Researcher: A leucine on a helix near the target's N terminus stands out in this site, nestled against both the nanobody's framework and its CDR3. The target is the 11 kDa light chain of flagellar outer arm dynein from Chlamydomonas reinhardtii.

Target sequence: MADEKEQQGEQGYQLQSQHFYKIITSYMPESFEQDAVQIALIAVDKYRQLKDIAFYIKHEYDKKYPGSGKATEGVYHCIVGKSFASAVSHETRQFIHMKVDTYHVILWKSKDTPFTPGGE

Starting nanobody: EVQLVESGGGLVQPGGSLRLSCAASGFTFEYSWMHWVRQAPGKGLEWIGRIDYDGDTKYAPSLKSLVTISRDNSKNTLYLQMNSLRAEDTATYYCVRTLLGYSRFGNPHWGQGTTVTVSS

Predicted complex (target, then binder):
């Protein structure tokens, strides 16, 4: 508790977090949100280029949450950058915007194919 | 809720070996950095080592040849193998989870500990 925190002087540096994060907006269920944060942190820790960070987040999240597999169900998409504006449509409760260090990350679920004619 | 439950402690003879386990629940184990920390009676905390989300390990220099940390993500379990045990290894051993990122409450999570006594 308080005494334990004070006694973690030199040992506390080994237990320090490597990155800062902040959730800006989240509609995700708690477990989905926690996993999104963790996967984004791993991506920023492992990769330096924005394209690799975004790729890792999207694919790891699709792997973790593959959904039902039905063609009508969406997949995850990810944008990573320092300064951008976005407008996206997403499935109910399937959106998060977070900041990790200096990067903004949005992750959302929507259909990979925006239009599929019904047997046309 | 995060729970960390250590087991495998007990009485062991000098020169012996012991394997400690830490069962984790309430979070996605595979995304975490996991640590072992010990506290000998009447002494401060001593960091033993860590294993990251990719399985890479780091150890305190004085213990590097005597301990091995491993993880089994399919069982949500962290392990500490200790060899050539001596009386000075008598301690309470703690499993500790840290996050890669810091937010408002980014403090480490600690288990309750398991006690190892090395005595002839």
């Amino acid at each position: 508790m308080a005494d334990e925190k004070e006694q973690q002087g030199e040992q506390g540096y080994q237990l320090q977090s490597q990155h800062f994060y902040k959730i800006i907006t989240s509609y995700m269920p708690e477990s989905f949100e926690q996993d999104a944060v963790q996967i984004a942190l791993i991506a920023v820790d492992k990769y330096r280029q924005l394209k690799d960070i975004a790729f890792y987040i999207k694919h790891e999240y699709d792997k973790k949450y593959p959904g039902s597999g039905k063609a009508t169900e969406g997949v995850y998409h990810c944008i990573v950058g320092k300064s951008f504006a976005s407008a996206v449509s997403h499935e109910t409760r399937q959106f998060i915007h977070m900041k990790v260090d200096t990067y903004h990350v949005i992750l959302w679920k929507s259909k990979d194919t925006p239009f599929t004619p019904g047997g046309e | 809720e995060v729970q960390l439950v250590e087991s495998g402690g007990g009485l062991v003879q000098p020169g012996g070996s012991l394997r400690l386990s830490c069962a984790a629940s309430g979070f996605t184990f595979e995304y975490s950095w996991m640590h072992w920390v010990r506290q000998a009676p009447g002494k401060g905390l001593e960091w033993i080592g860590r294993i990251d989300y990719d399985g890479d390990t780091k150890y305190a220099p004085s213990l590097k040849s005597l301990v091995t940390i491993s993880r089994d993500n399919s069982k949500n379990t962290l392990y500490l193998q200790m060899n050539s045990l001596r009386a000075e290894d008598t301690a309470t051993y703690y499993c500790v989870r840290t996050l890669l990122g810091y937010s408002r409450f980014g403090n480490p999570h600690w288990g309750q500990g398991t006690t190892v006594t090395v005595s002839s």

How do they meet?

Modeller: That leucine, L15, touches binder H35, T98 and W110, numbering each chain sequentially rather than by an antibody scheme. CDR3 hydrogen-bonds to the backbone of target Q18, H19 and Y21, while binder Y31 and L100 lie against the helix carrying target I42. All structures and outcomes here are computed predictions, with no experiment behind them.

Researcher: What does T28S/W33R in CDR1 do?

Modeller: It is predicted to improve binding greatly. Binder S28 keeps the hydrogen bond to target D35 and adds one to K64, which also pairs with binder E30. R33 gives up tryptophan's packing against target Q18, and binder D54 loses its salt bridge to target K46. Neither mutation can be credited alone. This variant becomes the template, the best design so far, on which further mutations are made.

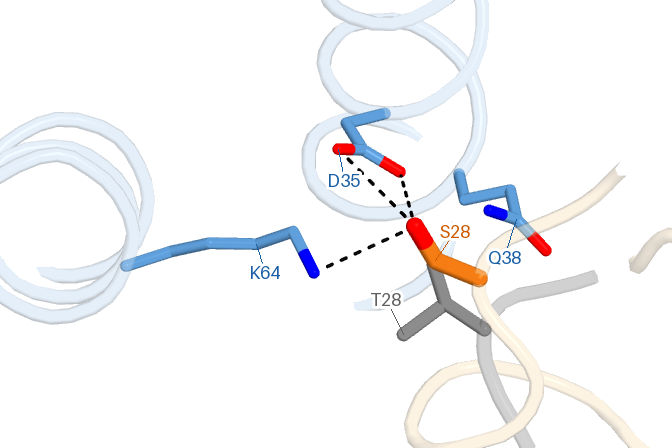
T28S near target D35, Q38 and K64, with the old side chain gray, the new one orange and target residues blue. In every panel, a dashed line is a polar contact in that particular model; the discussion ignores those that don't recur across predictions.

Researcher: And Y53Q/P108L, in CDR2 and CDR3?

Modeller: The predicted effect is neutral. Glutamine rests against target I42 as tyrosine does, and either residue at binder position 108 only grazes target L15. The template stays.

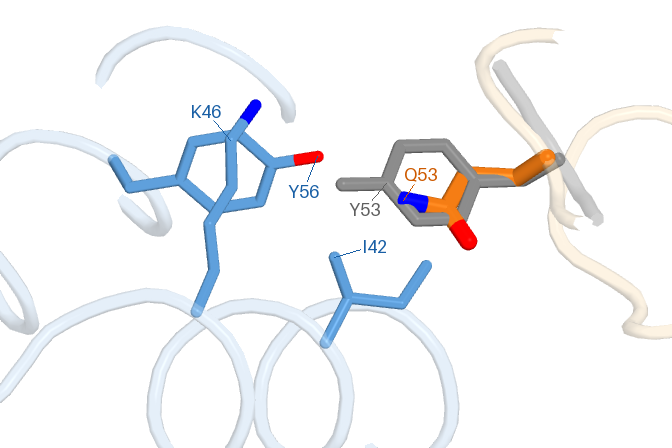
Y53Q beside target I42, K46 and Y56.

Researcher: What about Y102R in CDR3?

Modeller: Predicted binding is essentially unchanged, so tyrosine stays. Both residues touch target S17 and pair with the backbone of H19 and Y21. Those main-chain bonds need no particular side chain, which may explain the tolerance.

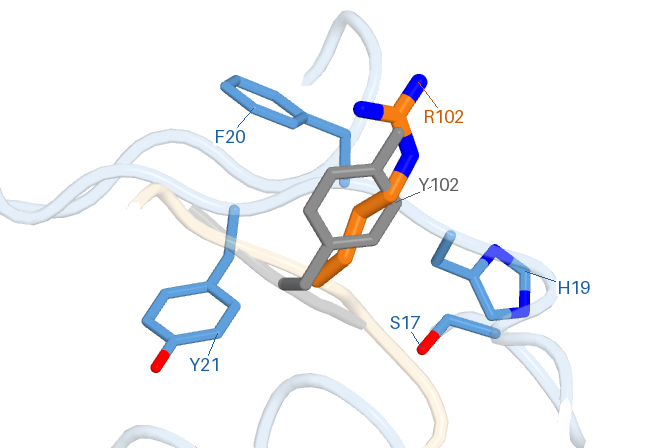
Y102R with target S17, H19, F20 and Y21.

Researcher: How does S28T/L99G, in CDR1 and CDR3, fare?

Modeller: It is expected to be a much weaker binder and is dropped. Glycine keeps the backbone bond to target S17 but loses leucine's packing against Y21 and Q38. Target K64 also loses its bonds to binder residues 28 and 30. Lost packing, a looser loop or the release of K64 could each contribute.

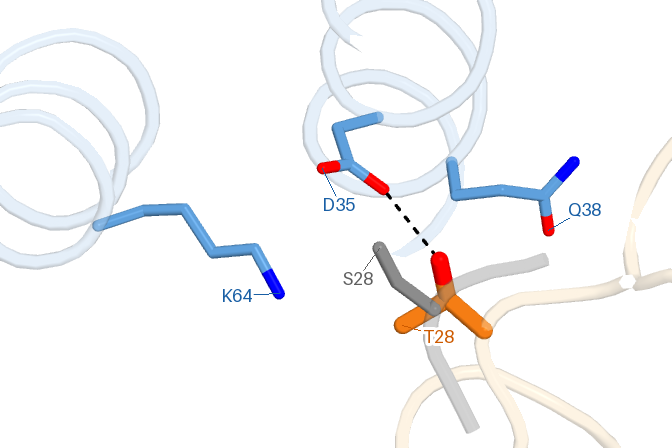
S28T with target D35, Q38 and K64.

Researcher: And P108L alone?

Modeller: The predicted effect is positive, and it joins the template. Where proline only brushes target L15, leucine now packs against it, plausibly burying more hydrophobic surface. Neighbouring binder N107 gains a hydrogen bond to the L15 backbone. Y53Q may therefore mask this benefit in the earlier pair.

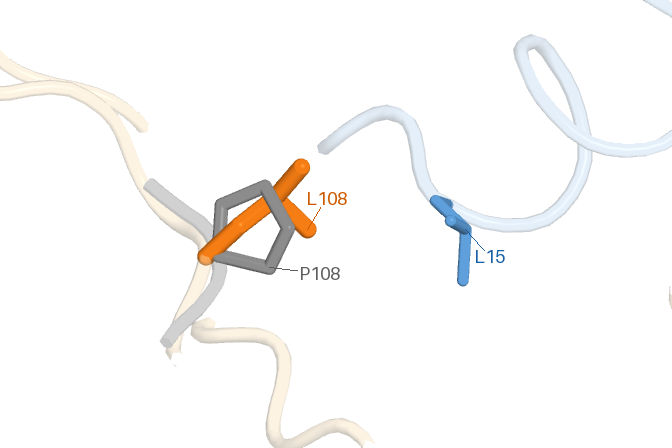
P108L next to target L15.

Researcher: With L108 present, what does Y102R do?

Modeller: It is expected to bind about as well as the template, which is kept. Backbone pairing and packing against target F20 persist. Arginine gains hydrogen bonds to target S17 while binder L99 and N107 lose theirs, perhaps an even trade.

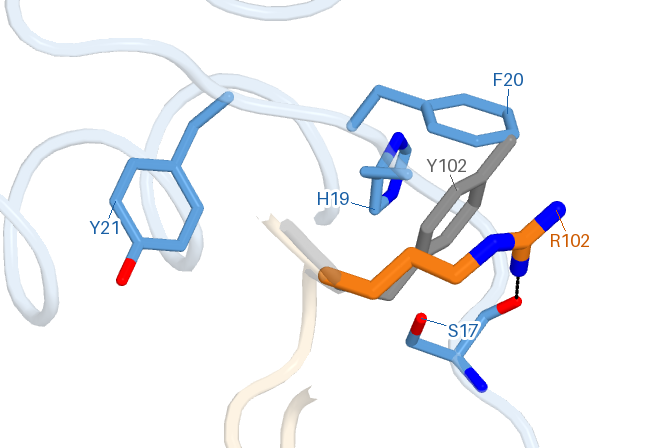
Y102R alongside target S17, H19, F20 and Y21.

Researcher: What about Y31D in CDR1?

Modeller: It is predicted to impair binding severely. Tyrosine spreads across target Q38, I39 and I42 and hydrogen-bonds to E60, whereas aspartate reaches only I42. The binder's links to target D35 and K64 go too. A short, charged side chain seems poorly suited to this partly hydrophobic helix face, and Y31 stays.

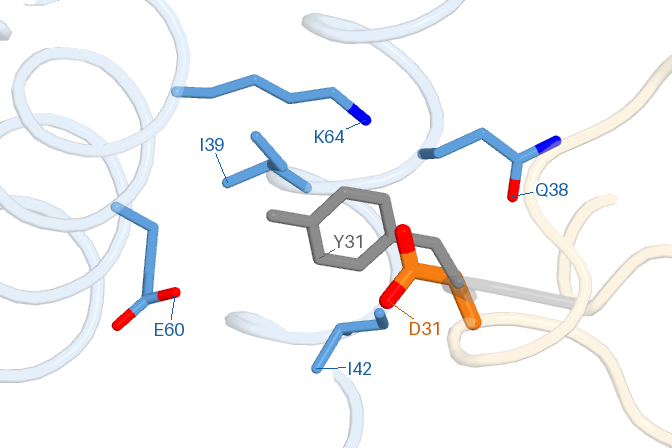
Y31D among target Q38, I39, I42, E60 and K64.

Researcher: And T98F in CDR3?

Modeller: The predicted effect is strongly negative, so it is set aside. Phenylalanine keeps threonine's contact with target L15 and adds Q18, but binder H35 comes off L15, Y31 leaves target I42, and L99 loses its bond to target S17. The rigid ring probably crowds its neighbours out of place.

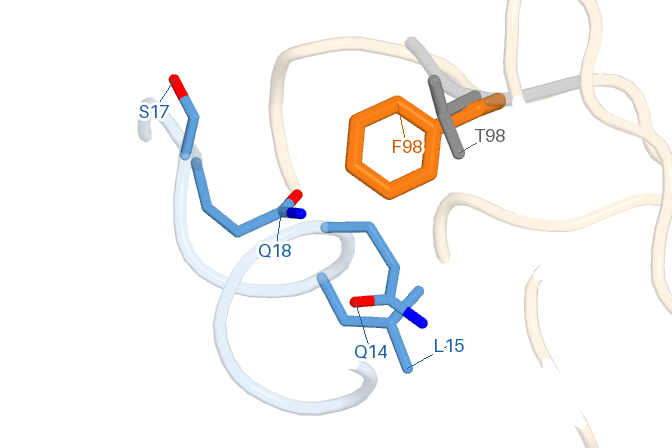
T98F near target Q14, L15, S17 and Q18.

Researcher: Further along that loop, what does L100Y do?

Modeller: A much weaker binder is expected, and leucine stays. Backbone pairing with target Q18 and H19 survives, as does packing against L41 and D45, but contact with I42 disappears. Binder R97 also loses its bond to target Q38. Branched leucine seems to fit this surface better than a long, flat ring.

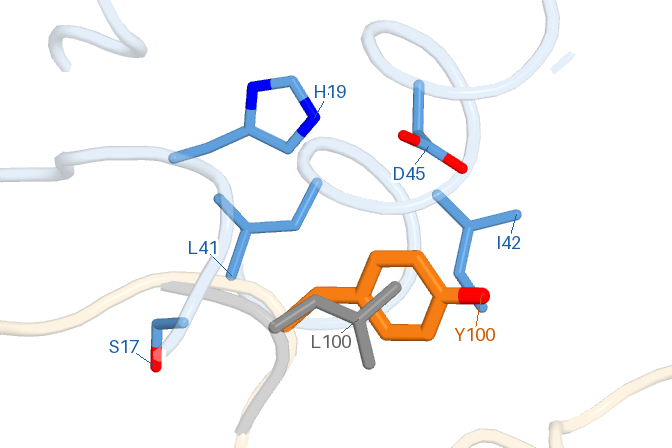
L100Y with target S17, H19, L41, I42 and D45.

Researcher: What happens with R97N, at the start of CDR3?

Modeller: This mutation is predicted to impair binding greatly and is left out. Arginine hydrogen-bonds to target Q38, while asparagine makes no lasting target contact, presumably because it is too short. The salt bridge from binder E30 to target K64 is also lost.

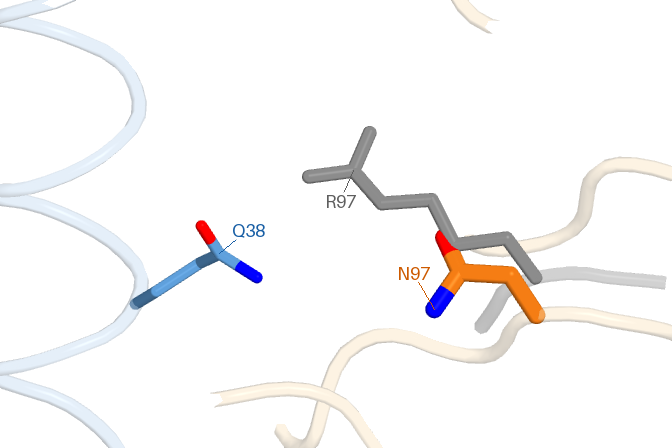
R97N beside target Q38.

Researcher: How does T98M compare with the template?

Modeller: Binding is predicted to stay level, so threonine remains. Methionine keeps target L15 and extends to Q16 and S17, without evident benefit. Its flexible chain may adapt where phenylalanine cannot.

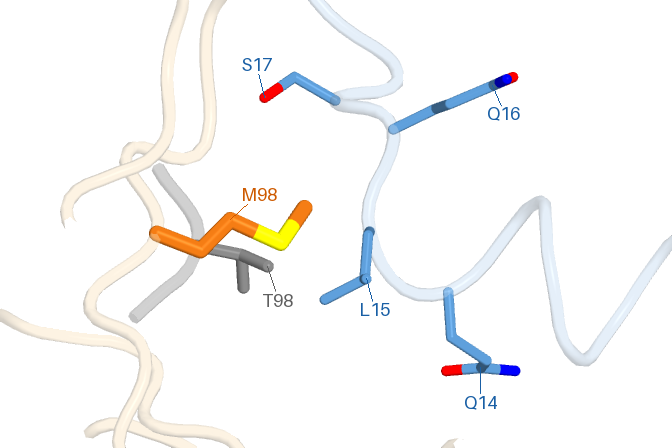
T98M near target Q14, L15, Q16 and S17.

Researcher: And S103G in CDR3?

Modeller: This variant is expected to be a stronger binder and becomes the template. Serine rests against target Y21 and glycine hardly reaches it, so the local contact does not explain the gain. Glycine's backbone freedom may let the loop settle, since binder L99 gains packing against target Q38 and L41.

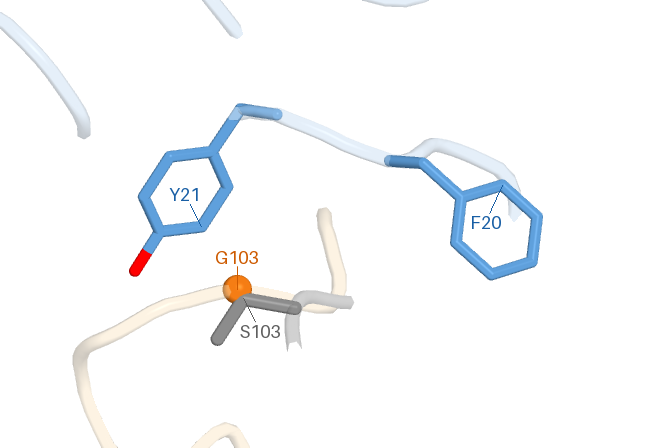
S103G with target F20 and Y21.

Researcher: What does Y102R do next to that glycine?

Modeller: Once more the predicted effect is neutral, and the template stands. Arginine loses tyrosine's contacts with target S17 but retains F20 and the backbone pairing, which appears to matter more.

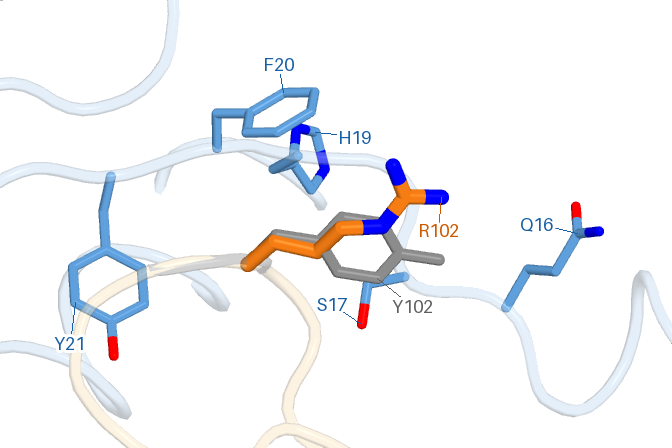
Y102R among target Q16, S17, H19, F20 and Y21.

Researcher: And R97W?

Modeller: Little change in binding is predicted, so arginine stays. Tryptophan replaces the hydrogen bond to target Q38 with packing against it, and binder S28 and Y31 gain backbone bonds to Q38. Taken with R97N, this suggests that reaching Q38 matters more than charge.

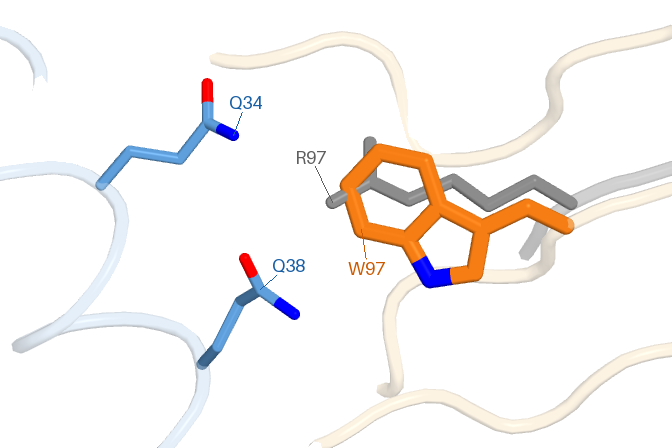
R97W beside target Q34 and Q38.

Researcher: Which design ranks highest overall?

Modeller: The one carrying T28S/W33R/S103G/P108L, expected to be a far stronger binder than the start, with a confidently modelled interface.

Its sequence: EVQLVESGGGLVQPGGSLRLSCAASGFSFEYSRMHWVRQAPGKGLEWIGRIDYDGDTKYAPSLKSLVTISRDNSKNTLYLQMNSLRAEDTATYYCVRTLLGYGRFGNLHWGQGTTVTVSS

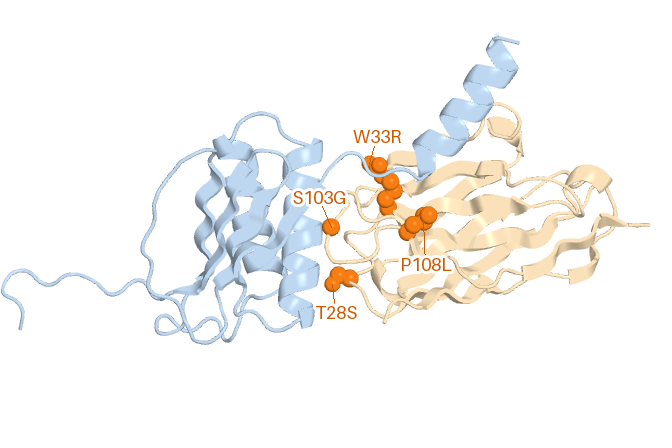
The whole final complex, with the target pale blue, the binder pale orange and side chains that differ from the start as orange spheres.

Researcher: So what does this target want from a binder?

Modeller: The predictions favor enclosing target L15 with binder H35, V37, W110 and a leucine at 108, plus threonine or methionine at 98. Along the target helix from Q38 to I42, they favor binder tyrosine at 31, leucine at 100 and probably 99, and a far-reaching side chain at 97. Binder S28 and R33 are favored as a pair, and in the best design S28 bonds to target D35 and K64 while R33 forms a salt bridge with target D45.

CDR3 pairs with the target's backbone, accepting tyrosine or arginine at 102 and preferring glycine to serine at 103. The predictions argue against aspartate at 31, asparagine at 97, and the aromatic rings tried at 98 and 100.